Design review of a minibinder against an Alcanivorax SMI1/KNR4 family protein

The target was an SMI1/KNR4 family protein from Alcanivorax.

Target sequence: MDDLIDLLRERHQGALVALELPDEDRLVEIEEQLLISLPGEYKEFLLTTGDIICGSLEPATVTDDYAHNFLPELAAQAWSQGMPRSLIPVCQAEEGVYAIGQDGQIVFWVPGEGVNEDEDWSSIWQWAREVWLES

Starting binder: NNEEEENEIRLEVLEEILEEVEEQGEDNAEELIEYAEEAYEIFREILKKRFPGNEKFFKRFKMQFRRLLYYIYRKYR

Structure prediction before any mutation:
Amino acid sequence: MDDLIDLLRERHQGALVALELPDEDRLVEIEEQLLISLPGEYKEFLLTTGDIICGSLEPATVTDDYAHNFLPELAAQAWSQGMPRSLIPVCQAEEGVYAIGQDGQIVFWVPGEGVNEDEDWSSIWQWAREVWLES
Amino acid sequence: NNEEEENEIRLEVLEEILEEVEEQGEDNAEELIEYAEEAYEIFREILKKRFPGNEKFFKRFKMQFRRLLYYIYRKYR
Repeated sequence: MDDLIDLLRERHQGALVALELPDEDRLVEIEEQLLISLPGEYKEFLLTTGDIICGSLEPATVTDDYAHNFLPELAAQAWSQGMPRSLIPVCQAEEGVYAIGQDGQIVFWVPGEGVNEDEDWSSIWQWAREVWLES
Repeated sequence: NNEEEENEIRLEVLEEILEEVEEQGEDNAEELIEYAEEAYEIFREILKKRFPGNEKFFKRFKMQFRRLLYYIYRKYR
């Protein structure tokens, strides 16, 4: 989705602390920590937008092991709170977690309540356009 | 545009906060984080007068401040 990536980069805020893009070897290391494969669209999202700071939401990072939004730590936390192991966090929010399923669909999962049936996105790119870009 | 100008203002304030924190001379991350939080609240009140009712500005300011706190923690732990 080239026009969306262009919009995200156009709105990139700059930062005192920059983010770095992962490479494919790093994603393999992350999958080994998660013990589950990342959906192909999530890999592409991380490889192309992982250094972008936009809006008020912070999608999970894979390039900084000690970040508060480091993906394996977010996943361990969400799974320990009852999120199904087939869902992988994309972005922590105040009330819950945006997570990607194995088919590429994005859902919003709330601890103690489960998947919010009223909100879903057909892809991480739809989520980025409708939620992240506008946040 | 306004969005780019707002981004620059947020970064300038965050740079000022970091400078004030590092001028303290402490090498304890928890103490430096406390100084940063105090400075943040002061600047937030000043910015509220400049950008009244601008919820997106302040959500983004809070997000960038959280990243600054992480930077301080990592550097001085």

All structures and binding changes described here were computed from modelled interfaces, and none was measured.

The first candidate combined K56E, K59L, Q64R and Y70W in the binder's third helix. Lys56 had hydrogen-bonded to the backbone of target Glu134, Lys59 had grazed target Ser56, and Gln64 had hydrogen-bonded to target Gln13 and Gly14. Tyr70 had lain against target Asp64, Tyr66 and Ala67. In simulations, this variant bound far less favorably than the starting design. No reliable pose emerged, so the contacts could not explain the loss.

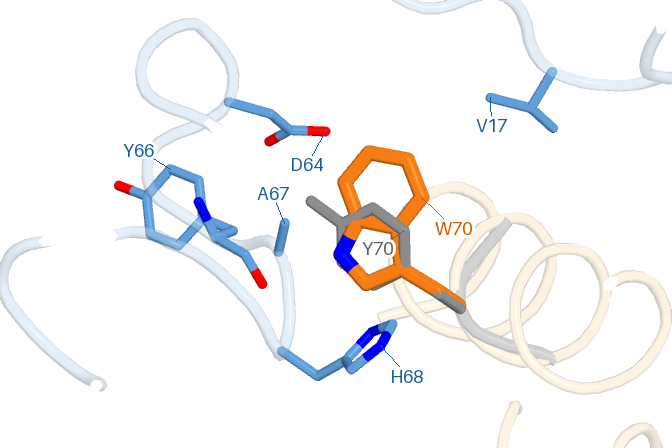
Y70W, overlaid on the earlier pose near target Asp64, Tyr66 and Ala67, with the old side chain gray, the new one orange and target residues blue. In every panel, a dashed line is a polar contact in that particular model; some don't hold up in repeat predictions, and the text doesn't count them.

The next candidate paired E45K, at a second-helix position without steady target contact, with Y70D, which removed the ring beside target Asp64, Tyr66 and Ala67. The pair seemed favorable to predicted binding and became the current lead. Lys45 stayed clear of the target, while Asp70 packed on target Ala67 and His68 and hydrogen-bonded to the histidine's side chain and backbone. Binder Tyr73 and Arg77 now reached target Tyr66, and binder Asn7 bonded to the backbone of target Gly14. A short hydrogen-bond acceptor may have suited this loop, although the edits were not tested separately.

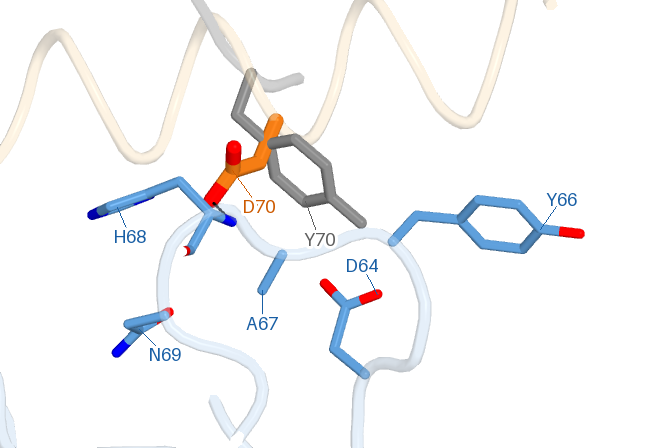
Y70D beside target Asp64, Tyr66, Ala67 and His68.

R60I and M63R followed in the third helix. Arg60 had rested on target Gly55 and Ser56, and Met63 on target Ile53, Ser56 and Glu58. Where these edits were made, predicted affinity fell sharply. Ile60 touched only Ser56, and Arg63 left Ile53 while hydrogen-bonding to target Gln13 and Gly55. Binder Gln64 also lost its bond to the backbone of target Gly14. The new polar contacts may have been poor compensation for the lost packing.

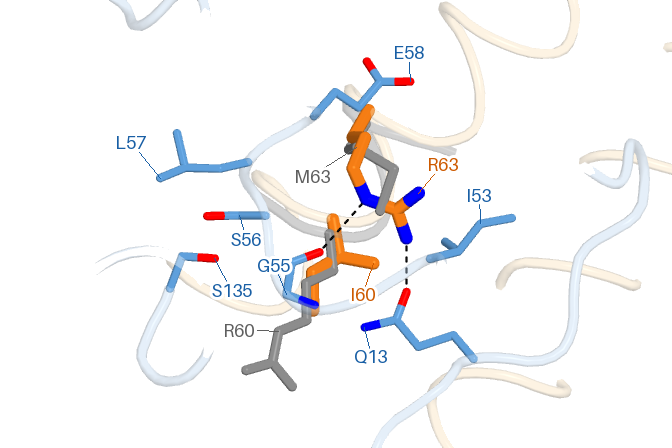
M63R and R60I near target Gln13, Ile53, Gly55, Ser56 and Glu58.

R66S and D70Y changed the binder residues that met target His68, Arg66 by packing and Asp70 by hydrogen bonding as well. The modelled variant bound much less favorably than the current lead. Ser66 only brushed target Glu58, and Tyr70 returned to target Asp64, Tyr66 and Ala67. Neither held His68, which suggested that this histidine was a useful anchor.

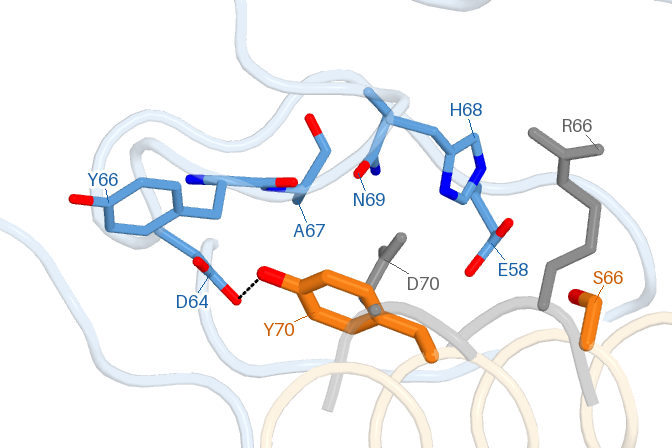
D70Y and R66S near target Glu58, Asp64, Tyr66, Ala67 and His68.

Another candidate joined R67A to D70E, which lengthened the acid facing target His68. Binder Arg67 had formed a salt bridge with target Glu58, hydrogen-bonded to the backbone of Val17, and packed on Leu19 and Ile53. The combination appeared strongly unfavorable to computed binding, and it gave no dependable pose. Alanine could supply neither arginine's reach nor its charge, but the longer acid might also have contributed.

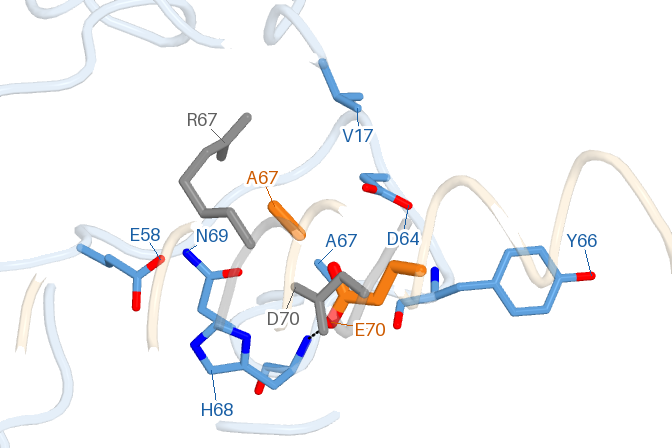
D70E and R67A with target Val17, Glu58, Ala67 and His68.

L11H, R60A, R74V and R77Q were then made together. Leu11, in the binder's first helix, had packed on target Gly14 and Ala15, and Arg60 on target Gly55 and Ser56. Arg74 and Arg77 had both touched target Tyr66, with Arg74 also forming a salt bridge to target Asp64. With these edits, predicted affinity dropped steeply. His11 shifted to target Leu16, Ala60 hardly reached the target, Val74 kept only Tyr66, and Gln77 had no steady partner. Losses spread across the interface probably added up.

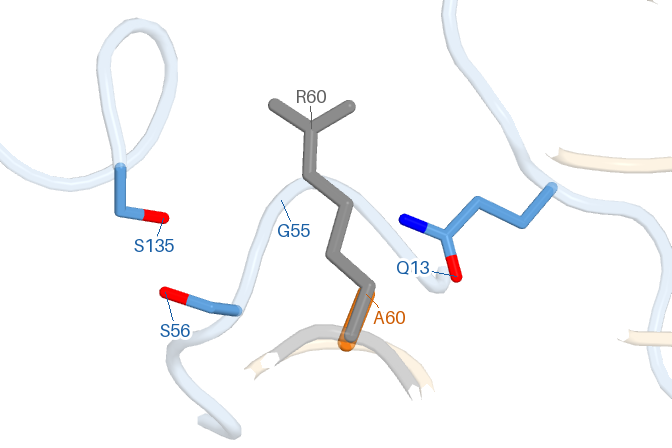
R60A near target Gln13, Gly55 and Ser56.

D70N and R74L each removed a binder charge, from the aspartate bonded to target His68 and from the arginine paired with target Asp64. In simulations, the variant bound far less well than the current lead. Asn70 hydrogen-bonded to Asp64 instead of His68, and Leu74 packed on target Tyr66 with no salt bridge. An amide can donate a hydrogen bond where a carboxylate cannot, which may explain the change of partner, though either edit could have caused the decline.

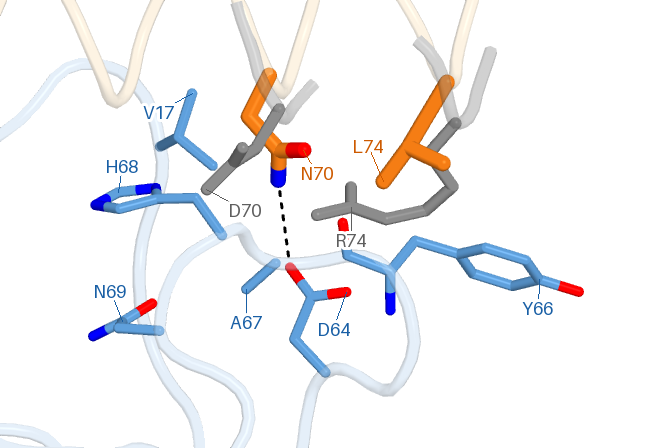
D70N and R74L near target Asp64, Tyr66 and His68.

The next candidate carried L11M, Q64S, R67V and D70Q. Binder Leu11 and Gln64 had held the target's Gln13 to Ala15 stretch, Arg67 had spanned target Val17, Leu19, Ile53 and Glu58, and Asp70 had held target His68. This set seemed highly unfavorable to predicted binding. The complex could not be modelled with confidence, perhaps because so many anchors changed at once.

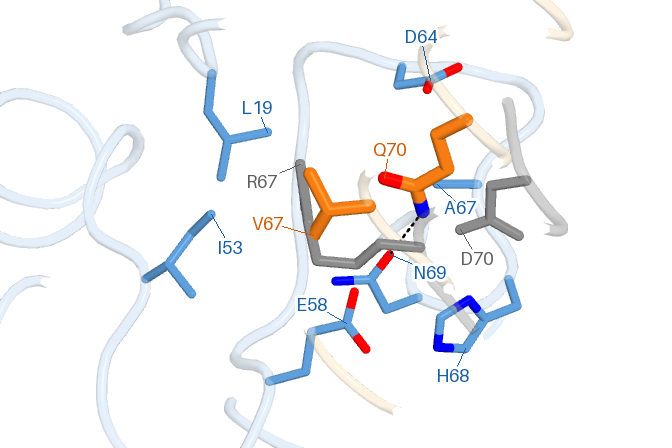
D70Q and R67V with target Leu19, Ile53, Glu58 and His68.

N7Q and E15R in the first helix were combined with R60I and R77Q. Binder Asn7 had contacted target Gln13 and Gly14, Glu15 target Leu16, Arg60 target Gly55 and Ser56, and Arg77 target Tyr66. Where these edits were made, predicted affinity climbed, and the candidate became the current lead, retaining E45K and Y70D. Gln7 added a hydrogen bond to Gln13, and the other new residues kept their predecessors' packing partners. The hydrogen bonds from position 77 to target Tyr66 and from binder Lys56 to target Glu134 disappeared. Glutamine's extra reach may have helped, as might replacing an acid that faced an acidic target, but no edit was isolated. R60I and R77Q had each appeared in a losing candidate, so their company evidently mattered.

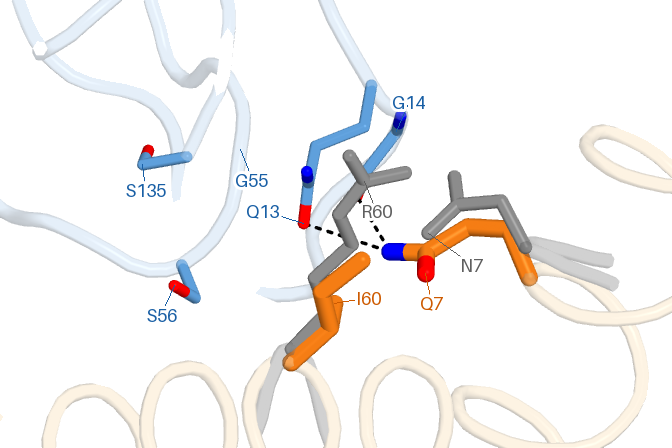
R60I and N7Q near target Gln13, Gly14, Gly55 and Ser56.

E8A, R15Q, M63R and R67Q came next. Binder Glu8 had no steady contact, Arg15 had packed on target Leu16, and Met63 and Arg67 had shared target Ile53 and Glu58. The simulated variant bound much less favorably than the current lead. Ala8 remained free and Gln15 kept Leu16. Arg63 bonded to the target backbone at Cys54, Gly55 and Leu57, but Gln67 only skimmed its former partners. An arginine at 63 apparently could not stand in for the one at 67.

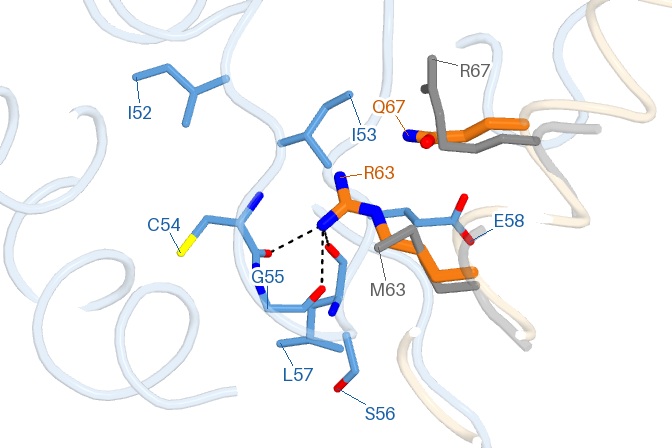
M63R and R67Q near target Ile53, Cys54, Gly55, Leu57 and Glu58.

L14I, at a binder leucine that just reached target Leu16, was paired with M63R, at the methionine on target Ile53 and Glu58. Together they appeared very unfavorable to modelled binding. Ile14 remained marginal. Arg63 left Ile53 and bonded to target Gln13 and Gly55, while binder Gln64 lost its bonds to target Gln13 and Gly14. The arginine may have competed with its neighbor.

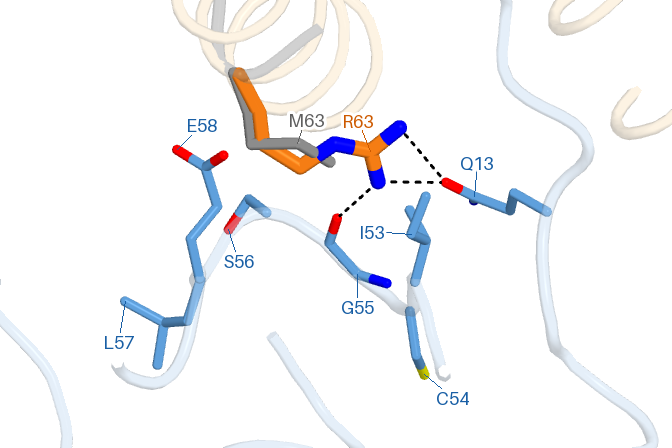
M63R near target Gln13, Ile53, Gly55 and Glu58.

M63R was also tried with Y73K, replacing the methionine on target Ile53 and Glu58 and the ring against target Tyr66. With this pair, expected affinity fell a long way. Lys73 still touched Tyr66. Binder Arg63 and Arg66 both formed salt bridges with Glu58, while binder Arg67 lost Glu58 and Ile53, and binder Asp70 sat close to the like charge of target Asp64. The new salt bridges seemed to have displaced a more useful arrangement.

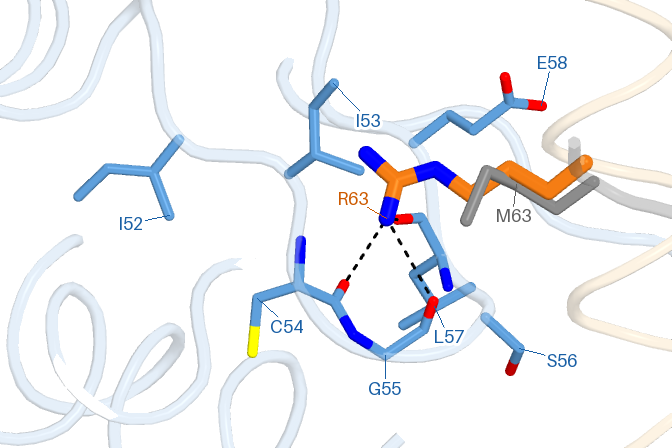
M63R beside target Ile53, Cys54, Gly55, Leu57 and Glu58.

F43Y altered a second-helix residue with no steady target contact, alongside M63R at the methionine on target Ile53 and Glu58. In simulations, this variant bound far less favorably than the current lead. Tyr43 stayed off the interface, and Arg63 bonded to target Glu58 and the nearby backbone. Binder Arg67 lost target Val17 and Ile53, and binder Gln64 lost target Gly14. Again the arginine's gains seemed to come at its neighbors' expense.

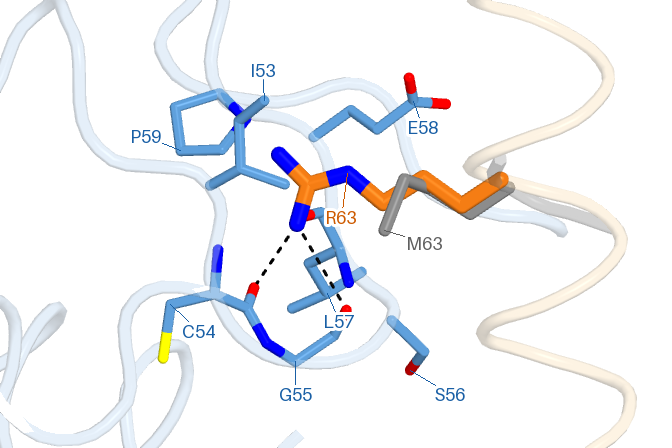
M63R with target Ile53, Cys54, Gly55, Ser56, Leu57 and Glu58.

V13T changed a first-helix residue that also lacked steady contact, with M63R again replacing the methionine on target Ile53 and Glu58. The pairing seemed strongly unfavorable to predicted binding. Thr13 gained no partner, and Arg63 bonded to Glu58 and the adjoining backbone. Packing was lost between binder Gln7 and target Gln13, binder Ile60 and target Gly55, and binder Arg67 and target Ile53. M63R was never tested alone, but its losses with varied partners suggested that a bulky cation crowded this site.

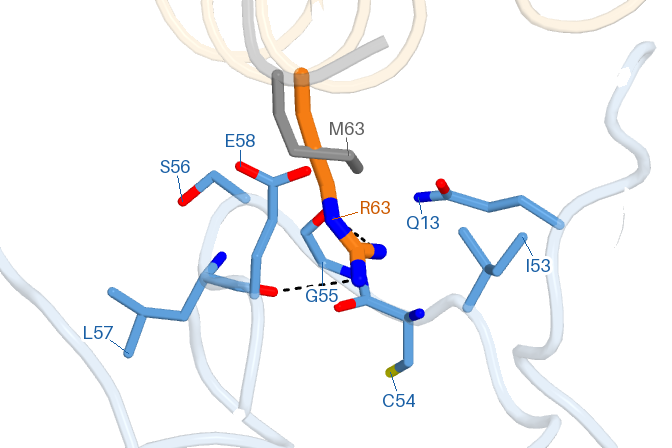
M63R near target Gln13, Ile53, Gly55 and Glu58.

K59W and R66L replaced the binder's lysine on target Ser56 and arginine on target His68. Where both were made, computed affinity declined sharply. Trp59 packed on Ser56 and bonded to its backbone, and Leu66 kept His68. However, binder Ile60, Met63 and Gln64 lost target Gly55, Ile53 and Gly14, respectively. The large ring may have shifted the helix, and shedding positive charge may also have hurt.

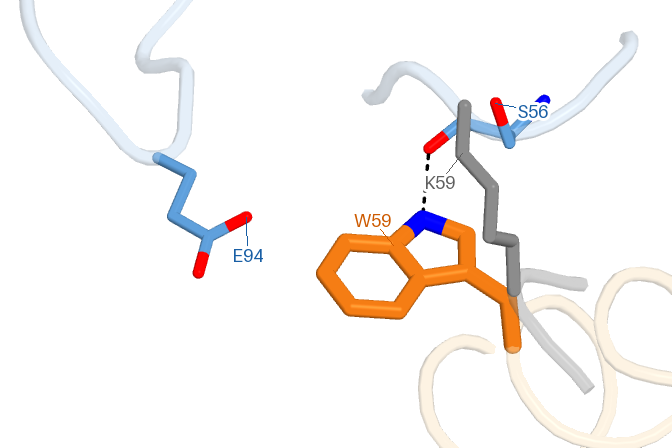
K59W near target Ser56 and Glu94.

M63T and R67L shortened the binder residues sharing target Ile53 and Glu58, of which Arg67 had also reached target Val17 and Leu19. The modelled variant bound much more weakly than the current lead. Thr63 bonded to the backbone of target Ser56 but left Ile53, and Leu67 retained only Ile53. Binder Gln64 lost target Gln13 and Gly14. Although binder Arg66 picked up Glu58, hydrophobic packing at 67 seemed unable to replace arginine's polar contacts.

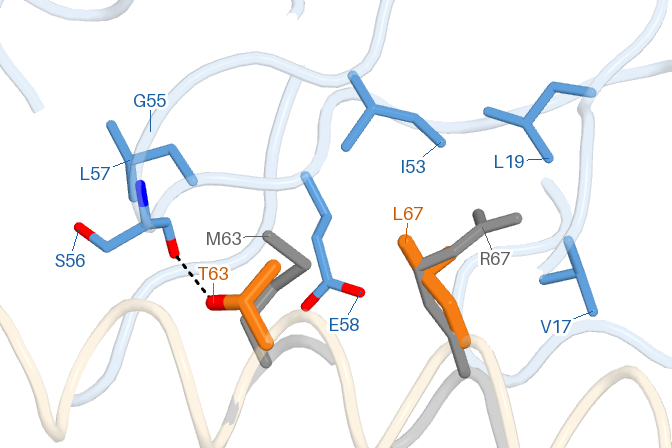
R67L and M63T near target Val17, Leu19, Ile53, Ser56 and Glu58.

L11I and R66Q changed the leucine lying across target Gly14, Ala15 and Leu16 and the arginine on target His68. The pair appeared unfavorable to predicted binding, though less severely than the earlier losses. Gln66 kept His68, but Ile11 touched only Ala15, and binder Gln64 lost target Gly14. Binder Arg67 gained contacts at target Val17 and Ala18. Isoleucine's branching near the backbone may have fitted this loop less well, though the lost charge at 66 could also have counted.

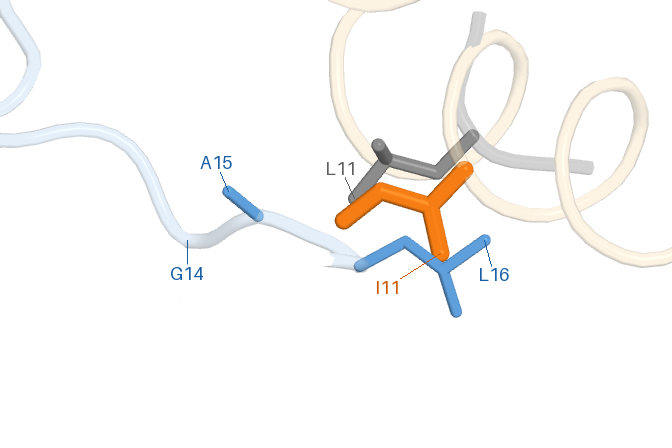
L11I beside target Gly14, Ala15 and Leu16.

I60V and Y71F trimmed the binder's isoleucine on target Gly55 and Ser56 and its tyrosine on target Val17. With these edits, predicted affinity was roughly preserved, and the current lead stayed in place. Val60 kept only Ser56, while Phe71 still packed on Val17. The tyrosine hydroxyl and the Gly55 contact both looked dispensable here.

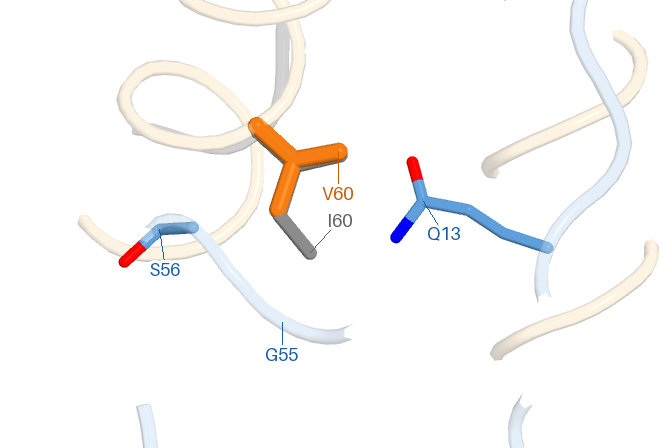
I60V near target Gln13, Gly55 and Ser56.

The best design overall carried N7Q, E15R, E45K, R60I, Y70D and R77Q. It had a confidently modelled interface and was predicted to bind far better than the starting binder.

Final binder: NNEEEEQEIRLEVLREILEEVEEQGEDNAEELIEYAEEAYEIFRKILKKRFPGNEKFFKIFKMQFRRLLDYIYRKYQ

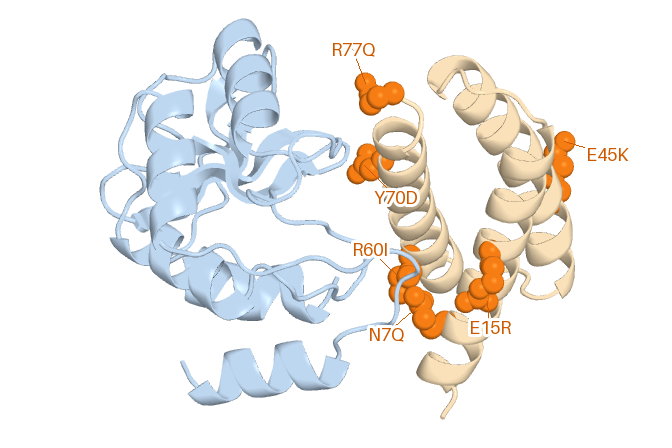
The whole final complex, with the target pale blue, the binder pale orange and side chains that differ from the start shown as orange spheres.

Against this target, the predictions favored a third helix that combined packing with well-placed charges. At its center were binder Arg67, joining target Glu58 to the Val17 backbone while packing on Leu19 and Ile53, and the flexible, uncharged binder Met63 on target Ile53 and Glu58. Further along, they favored a short acid at 70 and arginine at 66 against target His68, arginine at 74 opposite target Asp64, and an aromatic ring at 71 on target Val17, with binder Tyr73 on target Tyr66. The target's Gln13 to Leu16 loop was best met by hydrogen-bonding glutamines at 7 and 64 and leucine at 11. Isoleucine or valine served at 60.

The predictions argued against arginine at 63, shorter residues at 67, and replacing Asp70 with a ring, an amide or a longer acid. Candidates that broke the bond from binder Gln64 to the backbone of target Gly14 consistently fared worse, even when they gained contacts elsewhere. Because every candidate combined edits, these preferences remain inferences about individual positions.